# Reshaping a minibinder against a bacterial LysR regulator

The target, from a bacterial LysR family transcriptional regulator: MLDWDDLRFFLAVARLGSLSGAAKQLHVAQSTVGRRLGSLEESLGVRLLNRTPDGYLPTMAGDQVR

The starting binder, an 88-residue miniprotein: NNAGLSPSQRARRAAERLARPVLQRLFRIAVREFDQEKRDGSITKEEVARNMLMKLSIILDVADDFGPPFAPMARRFERLANRLIGGL

The predicted pose of the binder on its target:
Amino acid sequence: MLDWDDLRFFLAVARLGSLSGAAKQLHVAQSTVGRRLGSLEESLGVRLLNRTPDGYLPTMAGDQVR
Amino acid sequence: NNAGLSPSQRARRAAERLARPVLQRLFRIAVREFDQEKRDGSITKEEVARNMLMKLSIILDVADDFGPPFAPMARRFERLANRLIGGL
């Protein structure tokens, strides 16, 4: 079941490009941000973020081969 | 023509490509939950409408974060949500 509040964590990470930056902005532990994103990804059935040299980026829906 | 794009620009292009399916899936889930709540009868029609409006506002915030190309989709979602609520 989708927890709609988890989208706040996705938006923060997408905007800031890092889990630690999002954690600081949202005033939570970095592990909380990671857990909330994992829950969101599970609910949507897709991976939403990948780690890259530039930080965290949204994934493409079909990006399976990494 | 990825050859001229910086890593940052490539990341933004990738994000833009993901935004449409993500927003469509979120709206589909919101509609499914609306229909389920309406049918279930466990909460009032006012609560069903409130929940749909809350979910719509989240979807619109996500669309706004991805930028202007997604505004027409967001407006369409808003119109559809309002029609659903009006039918309660």

The site on the target combines helical residues (W4, L7, R8, F10, L11, A14, R15, S43 and L44), the strand residue P58, and loop residues (L2, G45 to L48, T59 to D63, and V65). Much of it is hydrophobic, with a few charged and polar groups among the nonpolar ones.

All structures and binding effects here are computed from modelled interfaces, and none is measured. The starting binder, our first running best, cannot be placed on the target with confidence.

## 1. K55L

With K55L on the binder, predicted binding goes down against the running best. The swap replaces a long, charged side chain in helix 2 with a shorter, branched, hydrophobic one. Neither version has a reliable pose, so there are no contacts to explain the drop. We keep the lysine.

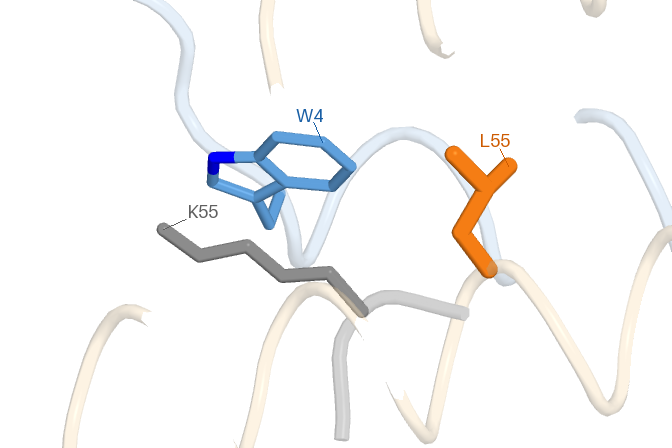
K55L near target W4, with the old binder laid onto the new pose; in the close-ups, the old side chain is gray, the new one orange and target residues blue. Throughout, dashed lines are the polar contacts of just the one model drawn; only those that persist from model to model count as bonds in the text.

## 2. R25M

For R25M, the computed change in binding is essentially nil. Methionine keeps much of arginine's length at this helix 1 position while removing its charge. The binder's placement is uncertain before and after, so we learn little about what the position faces. The starting design stays.

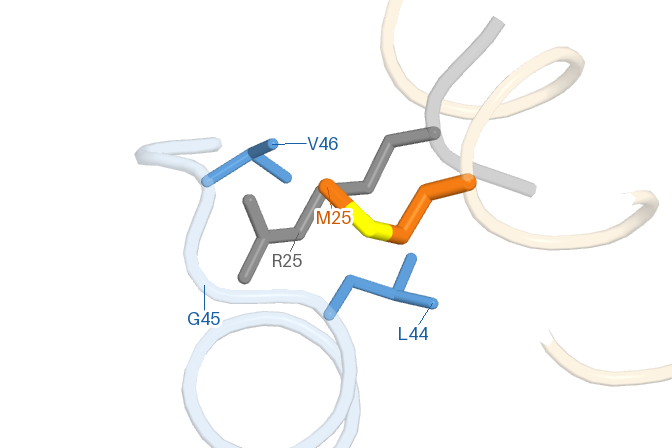
R25M with target residues L44, G45 and V46.

## 3. P7S

It would seem that P7S leaves predicted affinity where it was. The position is near the beginning of the binder's helix 1, where both proline and serine are generally comfortable. Neither gives a dependable pose, and the swap is not kept.

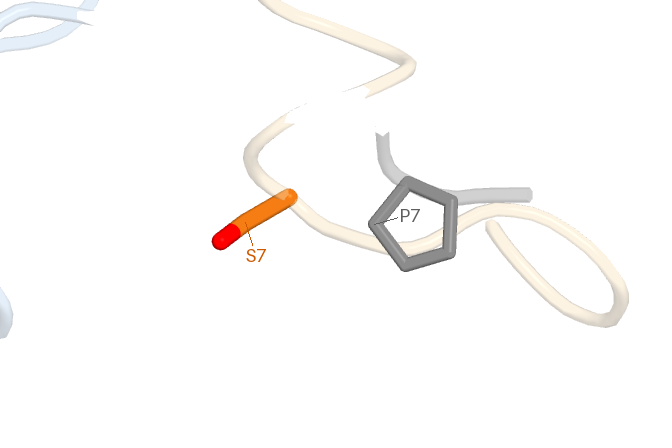
P7S, with the old binder laid onto the new pose and no target residue close enough to draw.

## 4. L18M

The L18M variant is predicted to bind about as tightly as the running best. There is now a contact to look at: the new methionine in helix 1 rests against target M60, whereas the leucine version has no trustworthy placement. A flexible nonpolar side chain is a reasonable partner for M60, but the contact brings no clear gain, and L18 stays.

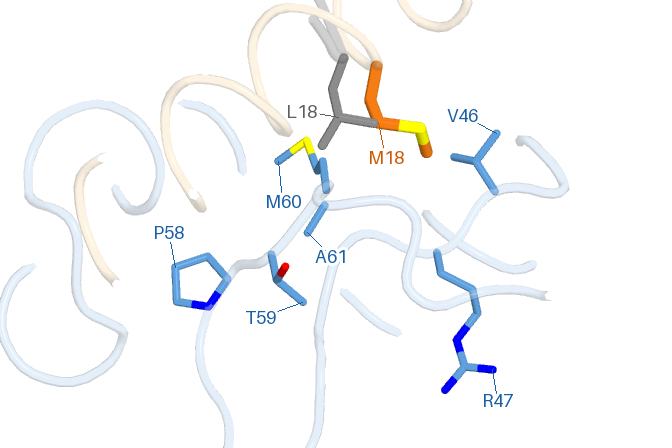
L18M with target V46, R47 and P58 through A61.

## 5. A19G

A19G raises predicted binding above the running best. The binder now settles into a definable pose, yet G19, in helix 1, makes no consistent contact with the target, so its contacts do not explain the gain. Removing a methyl group and freeing the backbone may let the helix adjust, although glycine usually costs helical stability. A19G is carried forward.

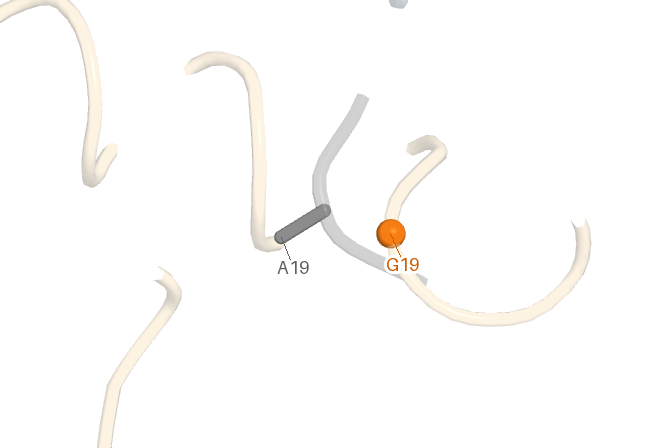
A19G, with no target residue close enough to draw.

## 6. I29T

For I29T, the predicted effect on binding is neutral. In helix 1 of the binder, I29 lies against target L2 and W4, and threonine keeps both partners while the pose shifts. Both side chains branch at the beta carbon, and threonine's methyl group may supply enough nonpolar surface for this spot. The running best keeps I29.

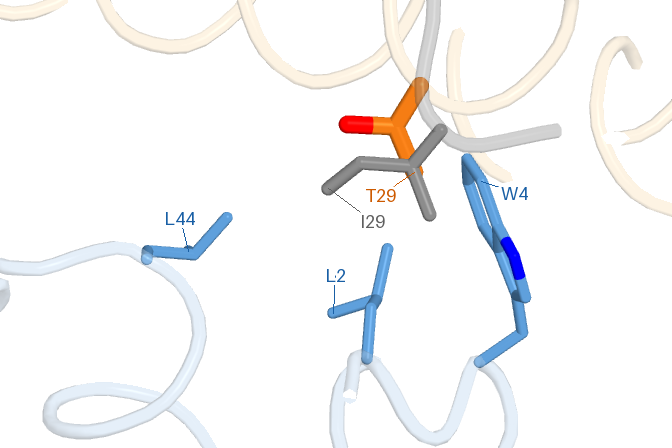
I29T with target L2, W4 and L44.

## 7. P21R

It appears that P21R leaves predicted affinity higher. Binder P21 has no persistent target contact, and the arginine only grazes target V46. The pose shifts, however, and binder L18 gains packing against V46.

Proline within a helix lacks a backbone hydrogen bond donor and tends to introduce a bend. I suspect that replacing it lets helix 1 lie better along the target, with arginine's own contact contributing little. The running best becomes A19G/P21R.

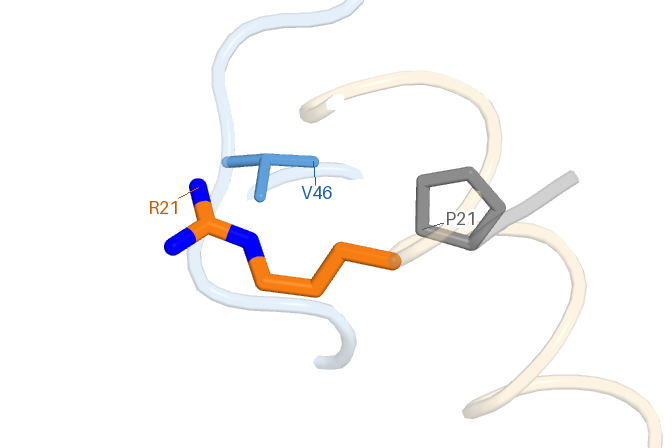
P21R beside target V46.

## 8. A15V

The A15V variant is expected to bind less tightly than the running best. The binder's A15, in helix 1, sits against target M60, while the larger valine only brushes T59 and M60. Further along the helix, binder V22 loses its packing with target V46. Branching so close to the backbone may hold the helix away from the target's loops, which would explain how a bigger side chain ends up with poorer contact. We keep A15.

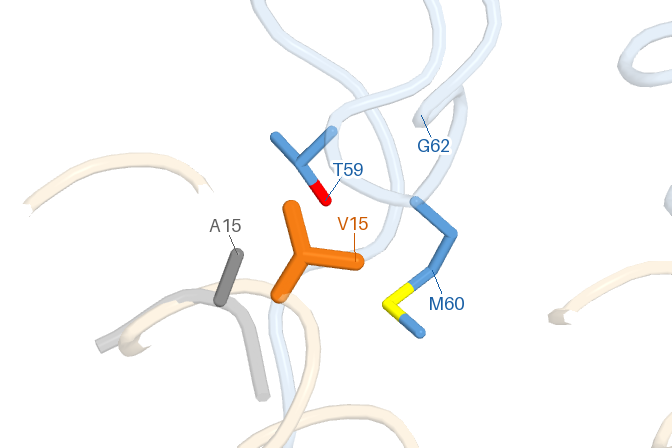
A15V with target T59, M60 and G62.

## 9. E33K

With E33K, predicted binding falls. The binder's E33, in helix 1, forms a hydrogen bond with target W4, and lysine makes no lasting target contact. A carboxylate can accept a hydrogen bond from tryptophan's ring NH, whereas lysine's charged amino group can only donate. Losing that pairing is the likely cost, and E33 stays.

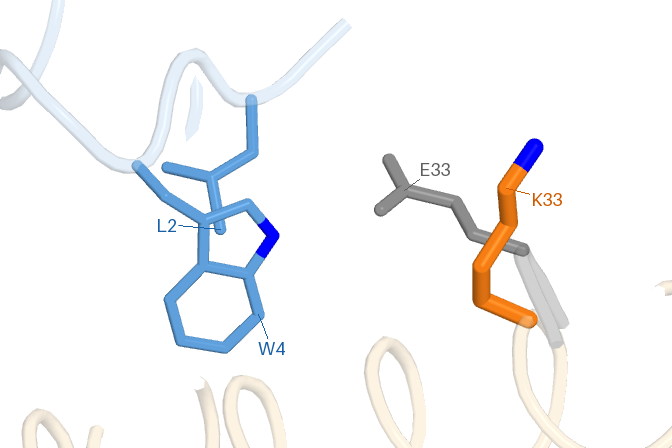
E33K with target L2 and W4.

## 10. K55P

For K55P, the computed direction is sharply downward. In the running best, binder K55 lies against target W4, presumably using its hydrocarbon stem to cover part of the ring. With proline, the binder no longer has a reliable pose. Proline lacks that reach and probably also distorts helix 2, so both the local contact and its support may suffer. The swap is discarded.

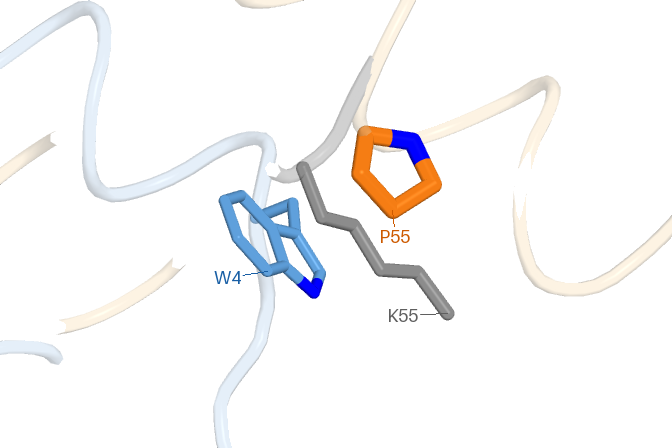
K55P beside target W4.

## 11. K55H

It would seem that K55H leaves predicted affinity lower. Histidine still lies against target W4, as lysine does, so the contacts alone do not account for the loss. Leucine, proline and histidine have now each fared worse at this binder position. Lysine's long, flexible stem and charged tip may suit it in a way none of them reproduces, and we retain K55.

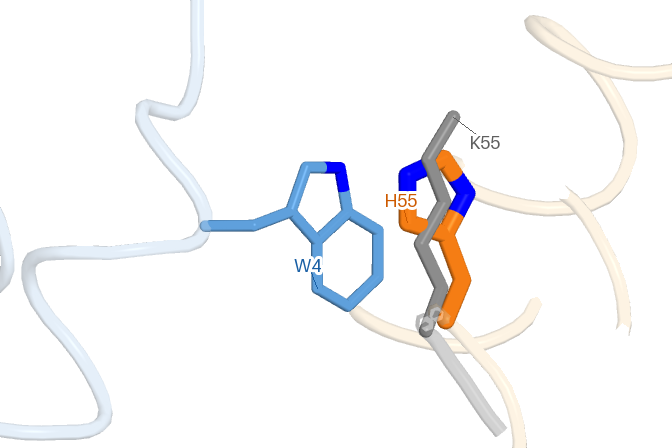
K55H beside target W4.

## 12. A30D/V62I

The A30D/V62I variant is predicted to bind far less tightly than the running best. Beforehand, binder A30 in helix 1 touches target W4, and binder V62 in helix 2 touches target L11. Afterwards, the binder cannot be placed reliably.

Aspartate would bring a charge against the tryptophan, where it could be costly to bury, and isoleucine's extra carbon could crowd L11. Since the swaps arrive together, we cannot assign the loss to either. Neither is kept.

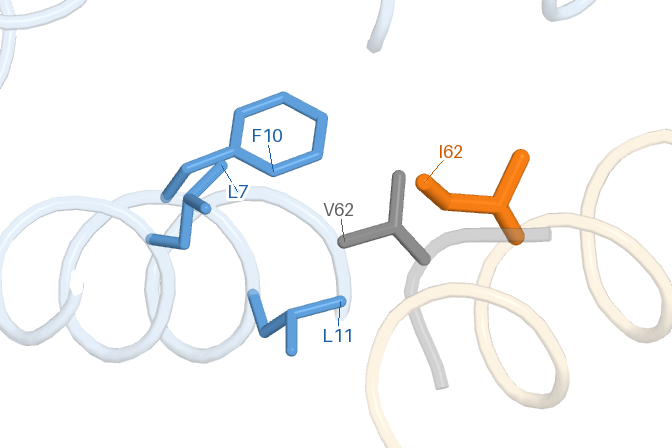
V62I with target L7, F10 and L11, with the variant laid onto the earlier design's pose.

## 13. R25E

R25E brings predicted binding down. The binder's R25 lies along target L44, which the shorter glutamate only skims. Binder A15 picks up a contact with target A61, but binder V22 loses target L48.

Reach may matter here, and so may charge: L44 is at the end of a target helix, where exposed backbone carbonyls tend to welcome a positive group. The neutral result with methionine could fit a need for length, though that comparison lacked a reliable pose. R25 stays.

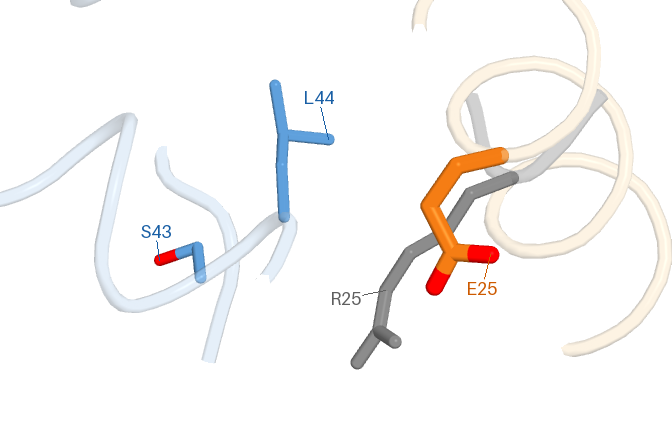
R25E with target S43 and L44.

## 14. A15R/D61A

For A15R/D61A, computed binding shows no clear movement. The binder's new R15 keeps alanine's contact with target M60 and adds a hydrogen bond to its backbone. In helix 2, binder D61 only lightly touches target L11 and R15, while the alanine sits against L11 alone. Binder V22 also loses target L48.

Gains and losses may cancel, but the pair cannot be separated. Unlike valine, arginine is unbranched near the backbone, which may be why it preserves the M60 packing. The running best remains A19G/P21R.

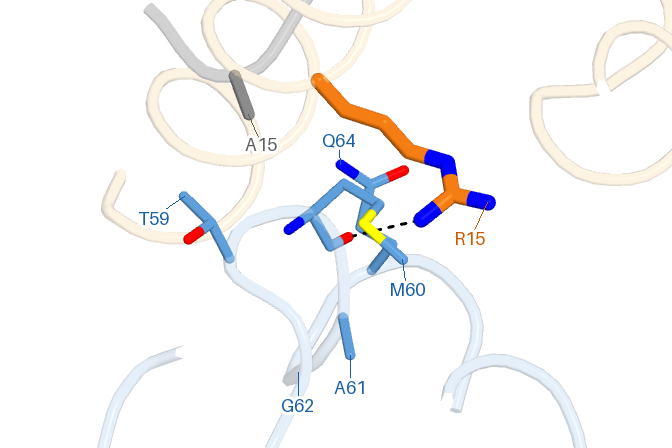
A15R with target T59, M60, A61, G62 and Q64.

## 15. R25Q/A30Y

It looks as though R25Q/A30Y leaves predicted affinity much lower. The running best has binder R25 against target L44 and binder A30 against target W4, and the variant has no dependable pose at all. Glutamine gives up length and charge, while tyrosine puts a large ring where a methyl group fitted.

Both variants that enlarge A30 fare very badly, which hints at limited room beside W4. Each includes a second swap, however, so the cause remains open. Both swaps are dropped.

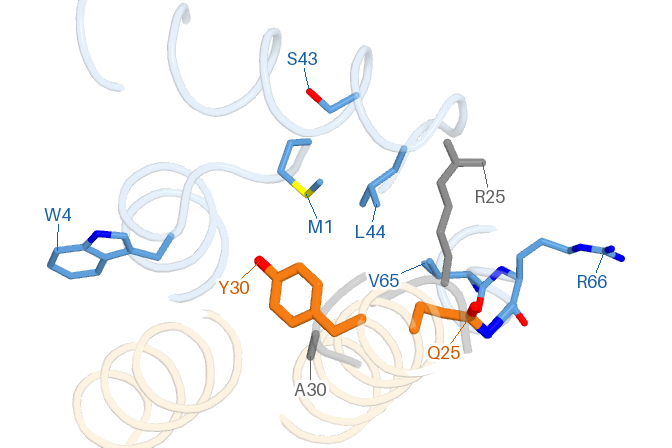
R25Q/A30Y with target M1, W4, S43, L44, V65 and R66.

## 16. I29T/D65L

The I29T/D65L variant is predicted to bind more tightly than the running best. Binder T29 retains isoleucine's contacts with target L2 and W4. In helix 2, binder D65 touches target L11 and forms a salt bridge with target R15. Leucine gives up that bridge and nestles among F10, L11, A14 and P58. Elsewhere, binder L26 loses its contact with target L44.

Covering this hydrophobic patch could plausibly outweigh an exposed salt bridge. I29T alone was neutral, but that was before P21R, and D65L is never tested alone, so the gain belongs to the pair. Both are carried forward.

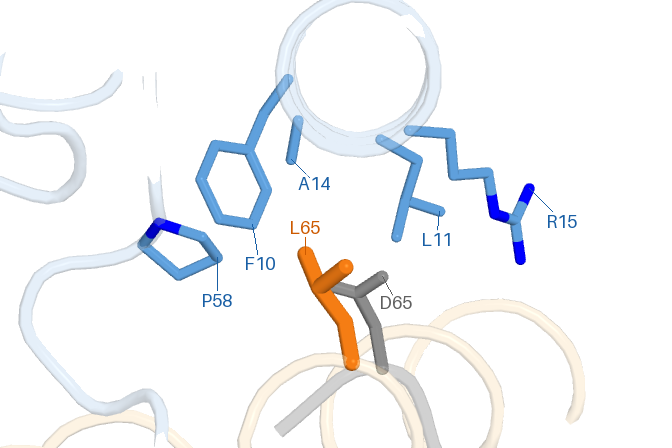
D65L with target F10, L11, A14, R15 and P58.

## The final design

The best design overall is A19G/P21R/I29T/D65L: NNAGLSPSQRARRAAERLGRRVLQRLFRTAVREFDQEKRDGSITKEEVARNMLMKLSIILDVADLFGPPFAPMARRFERLANRLIGGL

It is predicted to bind far better than the starting design, and its interface is modelled with confidence.

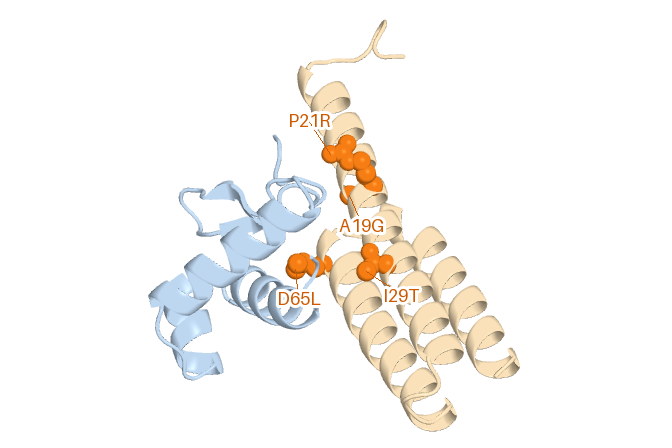
The final complex, with the target pale blue, the binder pale orange and the side chains that differ from the start as orange spheres.

## What this target wants from a binder

The predictions favor two helices covering a largely hydrophobic surface, with target W4 enclosed by both. From the binder, T29, A30, K55, I58 and I59 surround that ring, and E33 hydrogen bonds to it. The favored choices are an acceptor at 33, lysine at 55 and, more tentatively, a small residue at 30. Position 29 accommodates isoleucine or threonine.

Along binder helix 1, nonpolar side chains match the target: A11 meets V65, L18 meets V46 and M60, V22 meets V46 and L48, and L26 meets L2 and L7. Binder R25 offers length against target L44 and hydrogen bonds to the backbone of S43 and L44. Glycine at 19 and arginine in place of proline at 21 are favored too, probably through their effect on helix shape.

On binder helix 2, the models favor hydrophobic V62 and L65 over the target's F10/L11 patch, with F66 bridging target F10 and M60. At the edge, binder D61 supplies the salt bridge to target R15 in the final design.

The predictions argue against valine at binder position 15, charge reversal at 25 or 33, and leucine, histidine or especially proline at 55. Charge or bulk at 30 also deserves caution, though that evidence comes only from paired swaps.